# Mutating a minibinder against a MarR-type protein

The target was a MarR-type helix-turn-helix domain-containing protein from Lactobacillaceae, possibly represented here by a single domain.

Target sequence: MKNIGYLAQDISILHRQYYKDTRDEFNQINLNPTAACILLAVSDYENISQNQVARSLVIDKGLATREINKMNQLNYLTKSDGAGKTKVLNLTEEGKKIVTKVQKIRSQWWEDRFVKAGIQKDSPLVSSIEAVVSTIVDPIEK

Starting binder, 84 residues: SEEEARREYQEAVDEVEARYFRQVAAILAQIRARNGDDDDDDDDDDSPETQAGYDRVEALEEAMYDRFDALYDAFQAAMERLAQ

In silico complex, binder last:
Amino acid sequence: MKNIGYLAQDISILHRQYYKDTRDEFNQINLNPTAACILLAVSDYENISQNQVARSLVIDKGLATREINKMNQLNYLTKSDGAGKTKVLNLTEEGKKIVTKVQKIRSQWWEDRFVKAGIQKDSPLVSSIEAVVSTIVDPIEK
Amino acid sequence: SEEEARREYQEAVDEVEARYFRQVAAILAQIRARNGDDDDDDDDDDSPETQAGYDRVEALEEAMYDRFDALYDAFQAAMERLAQ
């Protein structure tokens, strides 16, 4: 059994391969993999703010805002005024269609990896990773 | 040896990734210096210099993944030679 520190190497390998394998498919729907994560966050939480998106994904707020503005120009999401100076985000009907495509691309990649590794869909692996991620990011309140 | 080729490949990938993060951090720091440290949801960053900075970040990401592809091809070629 390898030392637990090898997880850093394994996660890096998984992330690089995922990004490489999916970036062309995301480009076909005018996204990069980061923008896809942002759009899913908007799908998961009504009226999510740009700051909440950036914090939930641990990305630079300016980069998140730039991707959000591109998706707004593509009519995937809307910006509206929320409390105070906050802008809140919601999907358009076109954005909902794009989210379905994003979900398929991402789930297909991971499901294929699980099948090749002989890992069942109800494996505790997914929930264990989510537990570790929760030590880094705060949950988004609805 | 196969072990040496794998190690060289991984070190090259790590170096490319480290350079990417270093360059991106420098660009984002320059943008923050021009625009101030601002946590509100203001999306008012229309300056040509700020947009050019973000364009460079996007180009660096694409170049990084192109470099990963080239490194993988070189690694596979090395593995094929070692298998002969």

The site was rich in positive charge. The binder's two helices lay against target Arg16, Tyr19, Lys20 and Arg23 and the stretch from Asp60 to Lys70, while its acidic loop reached target Gln50, Lys79 and Thr86.

All structures and outcomes here were computed, with a prediction rather than an experiment deciding each comparison. Each design was made from, and judged against, the parent sequence, meaning the best one up to that point.

## Design 1: leucine 28 to lysine, aspartate 66 to asparagine

In the binder's first helix, Leu28 rested against target Asp60 and Leu63; in the second, Asp66 formed a salt bridge with target Arg23. The variant was predicted to bind less strongly and was dropped. It could not be placed reliably on the target, so the cost could have come from either mutation.

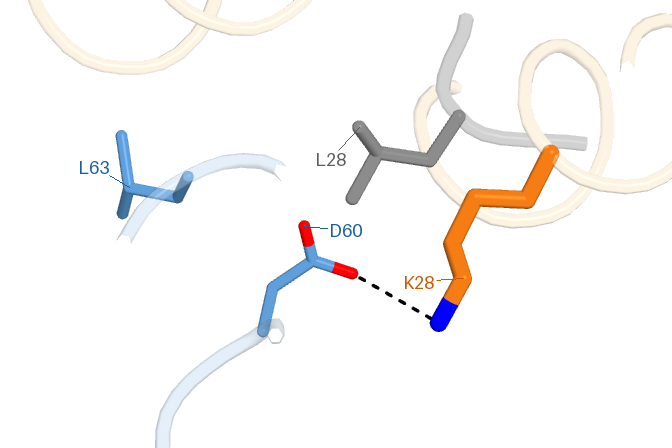
Leucine 28 to lysine beside target Asp60 and Leu63, with the old side chain gray, the new one orange and target residues blue. Throughout, dashed lines are the polar contacts of just the one model drawn; the description keeps to bonds found in a majority of the models.

## Design 2: tyrosine 54 to histidine

Binder Tyr54, in the second helix, lay across target Gly62, Leu63 and Arg66. The histidine variant performed worse in the prediction than the parent sequence, which stayed in place. No dependable binding arrangement emerged; the smaller, more polar ring may have covered this patch poorly.

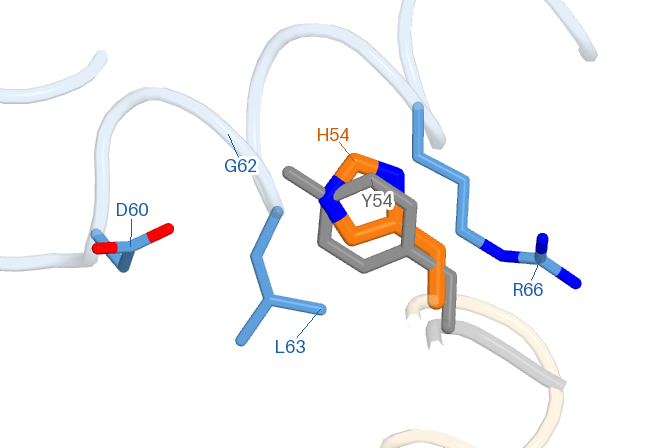
Tyrosine 54 to histidine, with target Asp60, Gly62, Leu63 and Arg66.

## Design 3: aspartate 43 to glutamate, tyrosine 65 to histidine

Asp43 in the binder's loop paired with target Lys79, and Tyr65 in its second helix leaned on target Tyr19 and Arg23. The pair was a predicted improvement and became the parent sequence. Glu43 held no lasting contact and His65 kept only target Tyr19, while binder Asp41 gained a salt bridge to target Lys85. A resettled loop may have helped, but neither mutation could be credited alone.

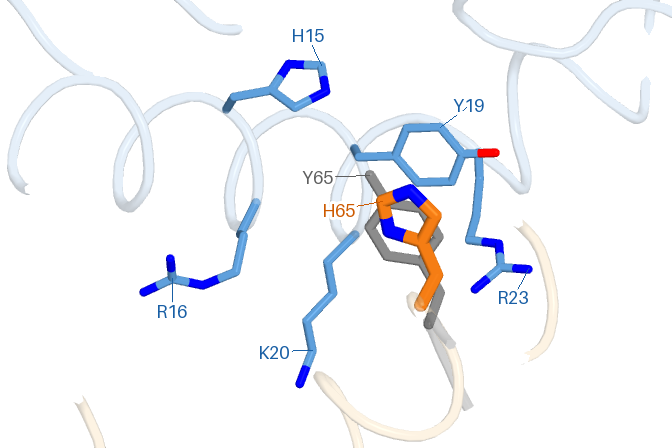
Tyrosine 65 to histidine, with target residues including Tyr19 and Arg23.

## Design 4: tyrosine 9 to aspartate

Binder Tyr9, in the first helix, only grazed target Arg16. With aspartate in the sequence, predicted affinity was about unchanged, and the mutation was not kept. Asp9 found no stable partner, and new contacts elsewhere brought no net benefit, suggesting a peripheral position.

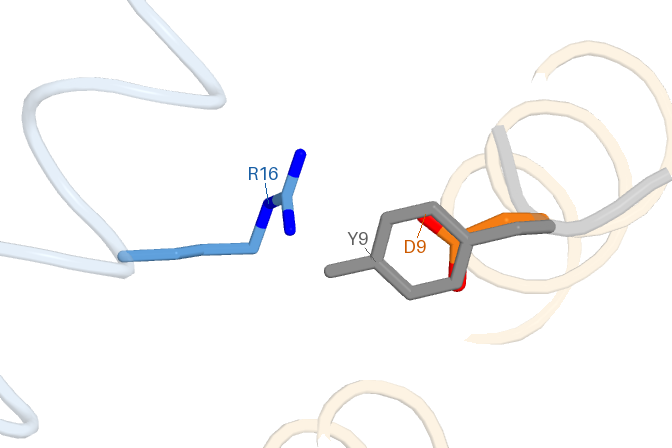
Tyrosine 9 to aspartate near target Arg16.

## Design 5: aspartate 41 to glutamate, histidine 65 to isoleucine

Binder Asp41 paired with target Lys85 and made a backbone hydrogen bond to target Lys61; His65 touched target Tyr19. With both mutations, the modelled binder appeared to bind less tightly and was set aside. Glu41 hydrogen-bonded to target Asn51 and touched Lys85 and Thr86, while Ile65 met target Tyr19 and Arg23. Losing the Lys85 salt bridge may have mattered, though the isoleucine could also have been responsible.

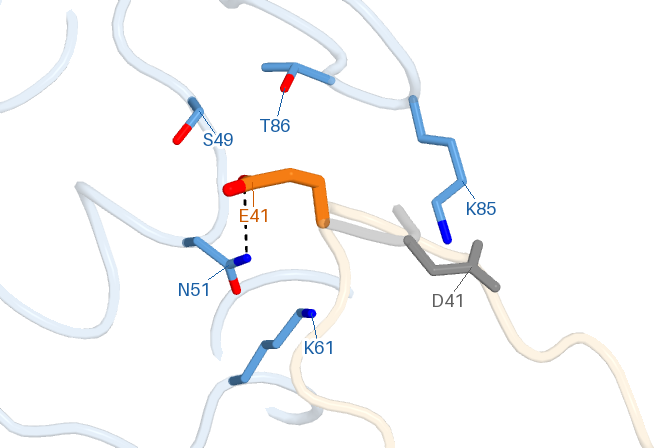
Aspartate 41 to glutamate, with target Asn51, Lys61, Lys85 and Thr86.

## Design 6: aspartate 39 to glutamate, glutamate 62 to isoleucine, tyrosine 72 to serine

Binder Asp39, in the loop, made a salt bridge to target Arg55 and a backbone hydrogen bond to target Lys61. In the second helix, Glu62 by now had no regular partner and Tyr72 brushed target Lys20. The variant was predicted to bind more strongly, and all three mutations were carried forward. Glu39 and Ser72 repeated the old contacts, and Ile62 just reached target Arg23, leaving the gain unexplained.

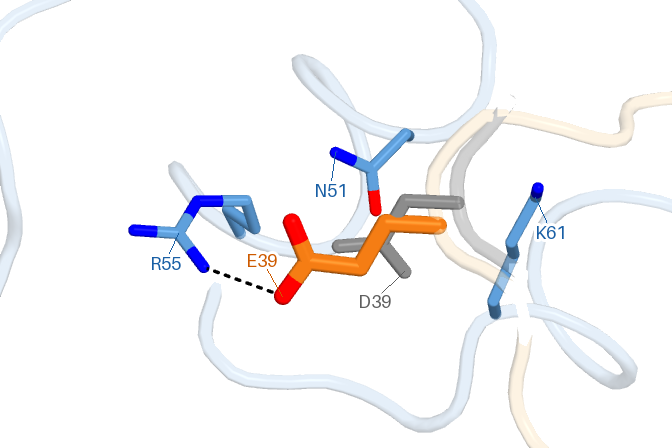
Aspartate 39 to glutamate, with target Asn51, Arg55 and Lys61.

## Design 7: arginine 32 to tyrosine

Binder Arg32, in the first helix, formed a salt bridge with target Asp60. The tyrosine variant performed on par with the parent sequence in the prediction and was not adopted. Tyr32 hydrogen-bonded to the same aspartate, so one polar contact plausibly stood in for another.

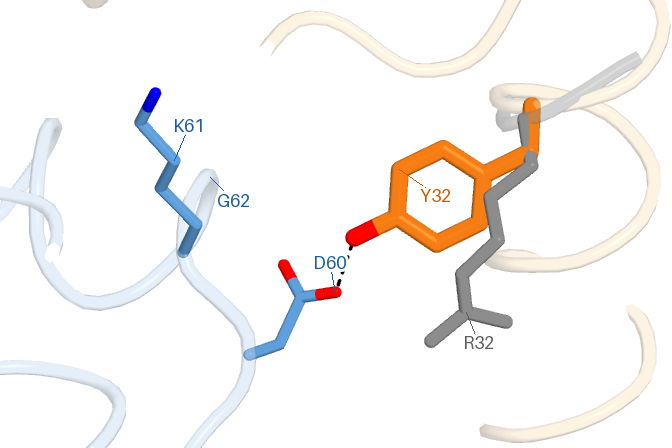
Arginine 32 to tyrosine, with target Asp60, Lys61 and Gly62.

## Design 8: leucine 28 to valine, tyrosine 54 to histidine, valine 57 to isoleucine

These binder residues shared one patch: Leu28 met target Asp60, Tyr54 covered target Gly62, Leu63 and Arg66, and Val57 touched target Leu63. The result was a large predicted regression, and the parent sequence stood. The modelled complex was too uncertain to read contacts from. Design 2 made histidine 54 a suspect, but the other mutations may have deepened the loss.

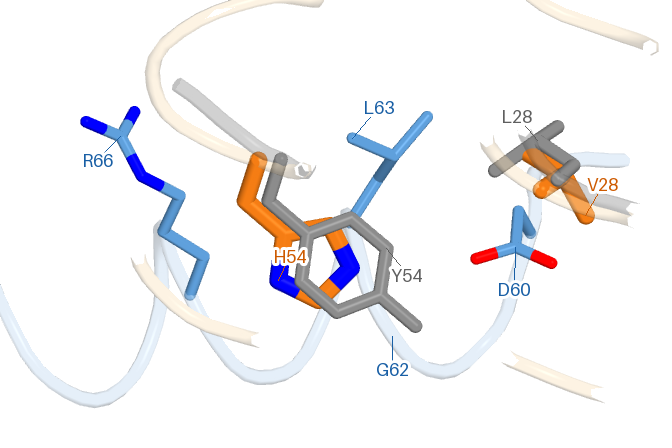
Tyrosine 54 to histidine and leucine 28 to valine, with target Asp60, Gly62, Leu63 and Arg66.

## Design 9: aspartate 46 to leucine

Binder Asp46, in the loop, had no persistent contact with the target. Once leucine was in the sequence, predicted affinity was higher, and the mutation was kept. Leu46 settled against target Thr65 and Arg66, and binder Asp44 gained a salt bridge to target Lys87, although binder Asp41 lost its own to target Lys85. Threonine's methyl group and arginine's hydrocarbon stem offer nonpolar surface, which leucine probably exploited.

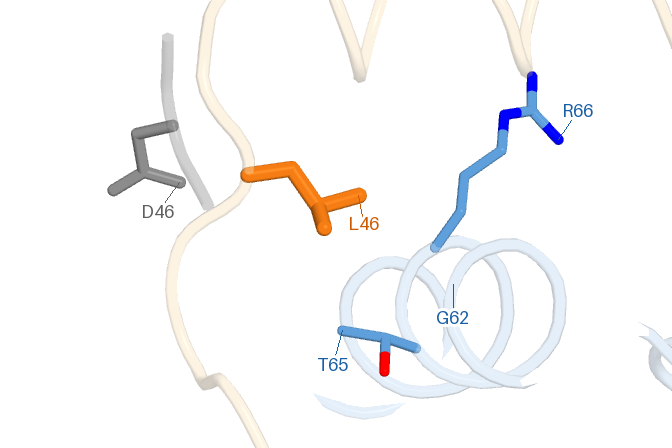
Aspartate 46 to leucine, with target Gly62, Thr65 and Arg66.

## Design 10: glutamate 2 to arginine

Binder Glu2, at the start of the first helix, did not engage the target. With arginine, the modelled binder appeared to bind about as tightly, and the parent sequence was retained. Arg2 was equally unengaged, so the charge reversal was probably too remote to matter.

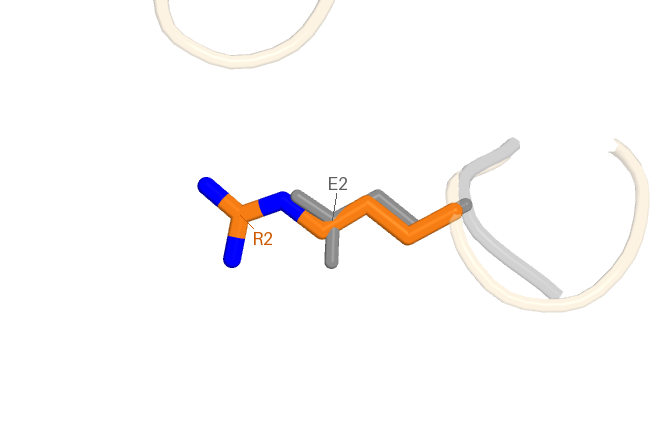
Glutamate 2 to arginine, with no target residue near enough to draw.

## Design 11: leucine 28 to tyrosine, phenylalanine 68 to glutamine

Binder Leu28 sat against target Asp60, and Phe68, in the second helix, against target Arg16. The variant was predicted to bind less strongly and was discarded. Both replacements kept those partners, though binder Glu61 lost touch with target Tyr19. Glutamine may have supported the arginine less well than a flat ring, or tyrosine may have been too bulky at position 28.

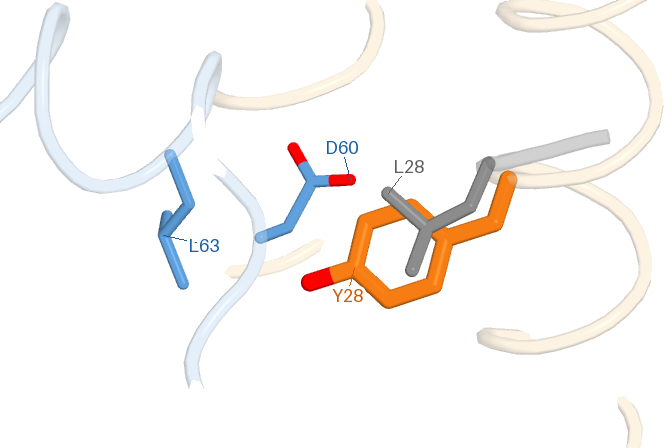
Leucine 28 to tyrosine, with target Asp60 and Leu63.

## Design 12: valine 13 to tryptophan, aspartate 44 to glutamine

Binder Val13, in the first helix, lightly touched target Arg16. Asp44, in the loop, paired with target Lys79 and Lys87 and made a backbone hydrogen bond to target Asn69. The variant performed far worse in the prediction than the parent sequence and was dropped.

Gln44 held none of those contacts. Trp13 pressed against target Arg16, while binder Glu17 lost its links to target Ser12 and Arg16. Both removing the loop charge and crowding the arginine were plausible causes.

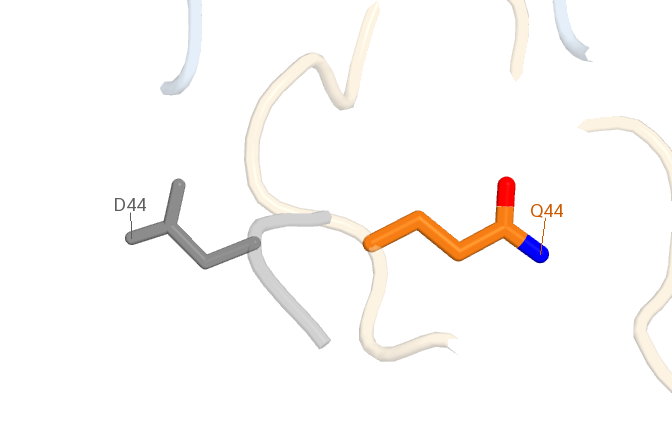
Aspartate 44 to glutamine, with the old binder overlaid on the new pose and no target residue close enough to show.

## Design 13: glutamate 43 to tryptophan

Binder Glu43 made only glancing contact with target Gln50 and Thr65. The tryptophan variant was a predicted improvement and became the parent sequence. Trp43 spread over target Thr65, Arg66 and Asn69, and binder Asp41 regained its salt bridge to target Lys85. The broad ring probably gave the loop a firmer seat on the target helix.

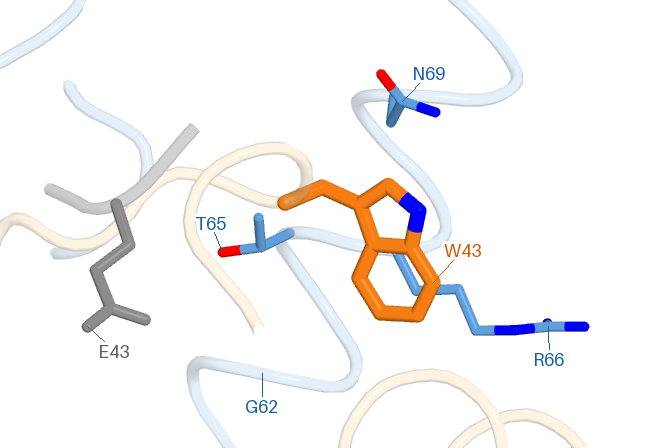
Glutamate 43 to tryptophan, with the old binder overlaid on the new pose beside target Gly62, Thr65, Arg66 and Asn69.

## Design 14: alanine 70 to valine

Binder Ala70, in the second helix, had no settled target partner. With valine in the sequence, predicted affinity was essentially unchanged, so alanine stayed. Val70 found no partner either, and the shifts among loop contacts apparently made little difference.

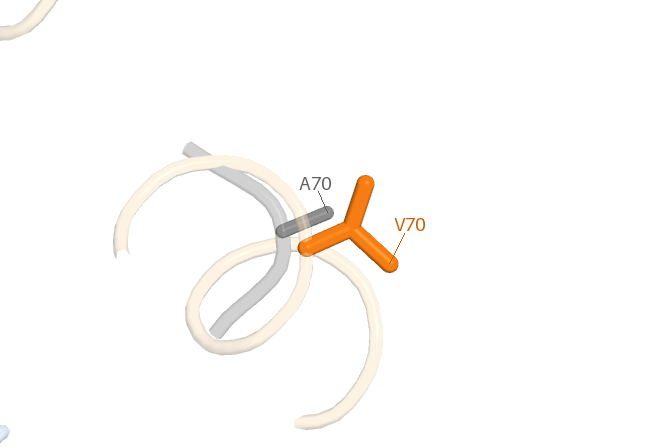
Alanine 70 to valine, with no target residue within drawing distance.

## Design 15: phenylalanine 21 to leucine

Binder Phe21, in the first helix, made no sustained target contact. With leucine, the modelled binder appeared to bind about as tightly, and the mutation was not carried forward. Leu21 also stayed off the interface, which likely explained the tolerance.

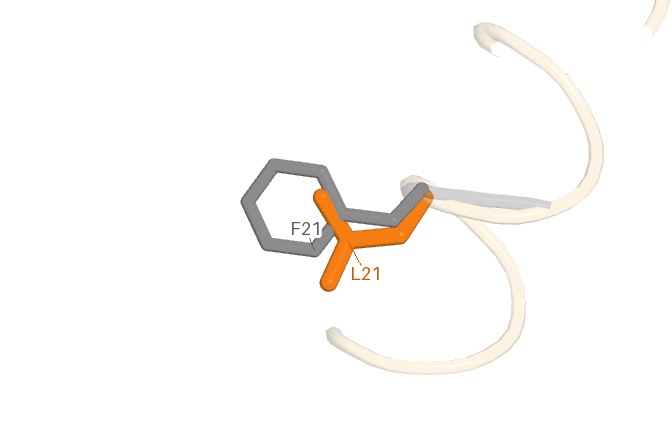
Phenylalanine 21 to leucine, with no target residue near enough to appear.

## Design 16: phenylalanine 68 to methionine

Binder Phe68 rested on target Arg16. The methionine variant was predicted to bind less strongly, and phenylalanine was retained. Met68 still touched the arginine, as glutamine had in design 11, so contact alone seemed insufficient. A rigid aromatic face probably suited arginine's flat, charged end better than either flexible chain.

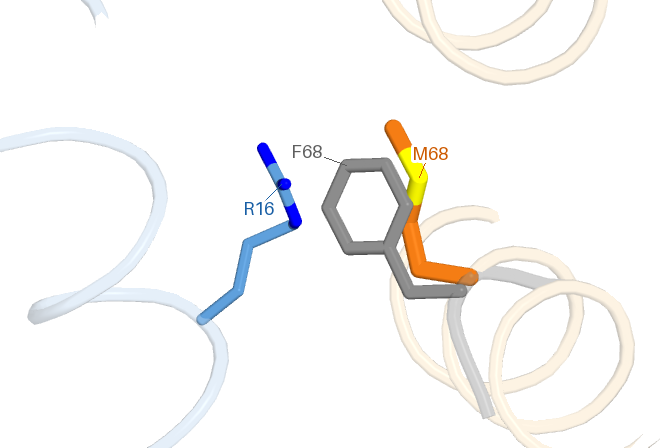
Phenylalanine 68 to methionine beside target Arg16.

## Design 17: tryptophan 43 to aspartate, histidine 65 to tyrosine

Both mutations restored starting residues. Binder Trp43 had covered target Thr65, Arg66 and Asn69, and His65 had met target Tyr19. The variant performed far worse in the prediction than the parent sequence and was rejected. Asp43 only skimmed target Gln50 and Thr65, whereas Tyr65 hydrogen-bonded to target His15 and touched Arg16 and Tyr19. Given design 13, losing the tryptophan probably contributed, though tyrosine's share was not isolated.

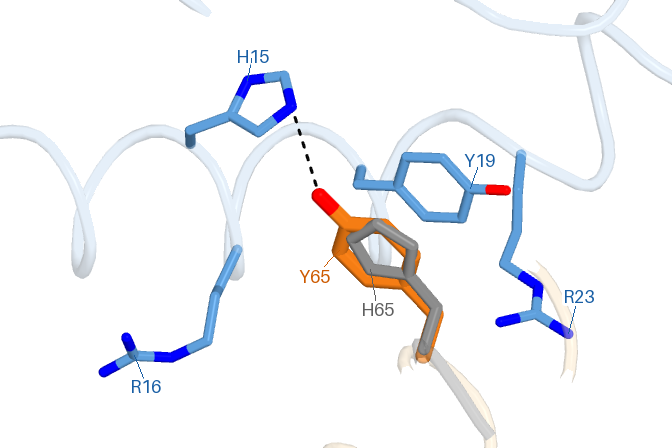
Histidine 65 to tyrosine, with target His15, Arg16, Tyr19 and Arg23.

## Design 18: leucine 28 to lysine, histidine 65 to isoleucine

Binder Leu28 contacted target Asp60, and His65 contacted target Tyr19. The pair was a predicted regression from the parent sequence and was not kept. Both contacts survived, and Lys28 even added a salt bridge to target Asp60, but binder Asp41 traded target Lys85 for Lys61. These contacts did not clearly explain the loss.

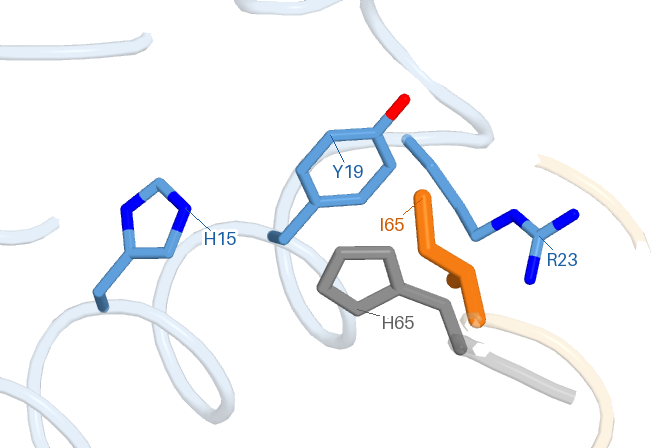
Histidine 65 to isoleucine, with target His15, Tyr19 and Arg23.

## The mutations carried forward

Design 13 was the best overall, predicted to bind far better than the start and modelled with a confident interface. It carried aspartate 39 to glutamate, aspartate 43 to tryptophan, aspartate 46 to leucine, glutamate 62 to isoleucine, tyrosine 65 to histidine and tyrosine 72 to serine.

Final binder: SEEEARREYQEAVDEVEARYFRQVAAILAQIRARNGDDEDDDWDDLSPETQAGYDRVEALEIAMHDRFDALSDAFQAAMERLAQ

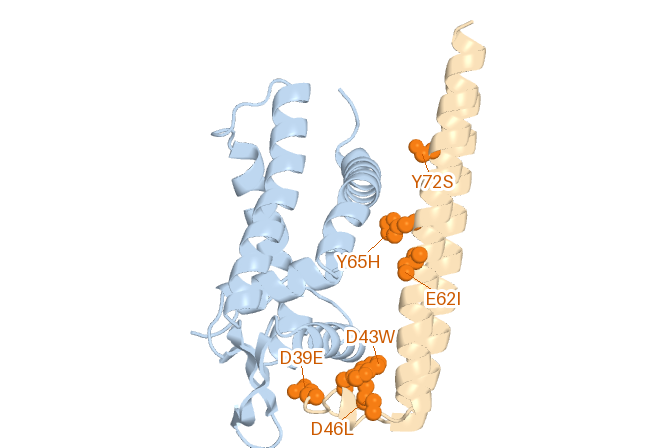
The final complex, with the target pale blue, the binder pale orange and side chains that differ from the start as orange spheres.

## What this target wants from a binder

The predictions favored hydrophobic contacts set among acidic residues. The clearest gains came from binder Trp43 and Leu46, each introduced alone against target Thr65 and Arg66, although Leu46 was not among the final model's main contacts. On the helices, the predictions favored tyrosine at binder position 54, over target Gly62 and Leu63, and phenylalanine at 68, against target Arg16. Binder Val13, Leu28, Val57 and His65 completed the packing, but none was mutated alone.

Binder acids met the target's positive charges in the final model: Asp41 and Asp42 paired with target Lys85 and Lys79, Asp55 and Glu58 with target Arg66, Asp66 and Asp69 with target Arg23, and Asp73 with target Lys20.

The predictions argued against histidine at binder position 54 and methionine at 68. Combinations that replaced binder Leu28, Asp41, Trp43, Asp44, His65 or Asp66 also lost ground, with individual blame less certain. The mutations tried at binder positions 2, 9, 21, 32 and 70 made little predicted difference.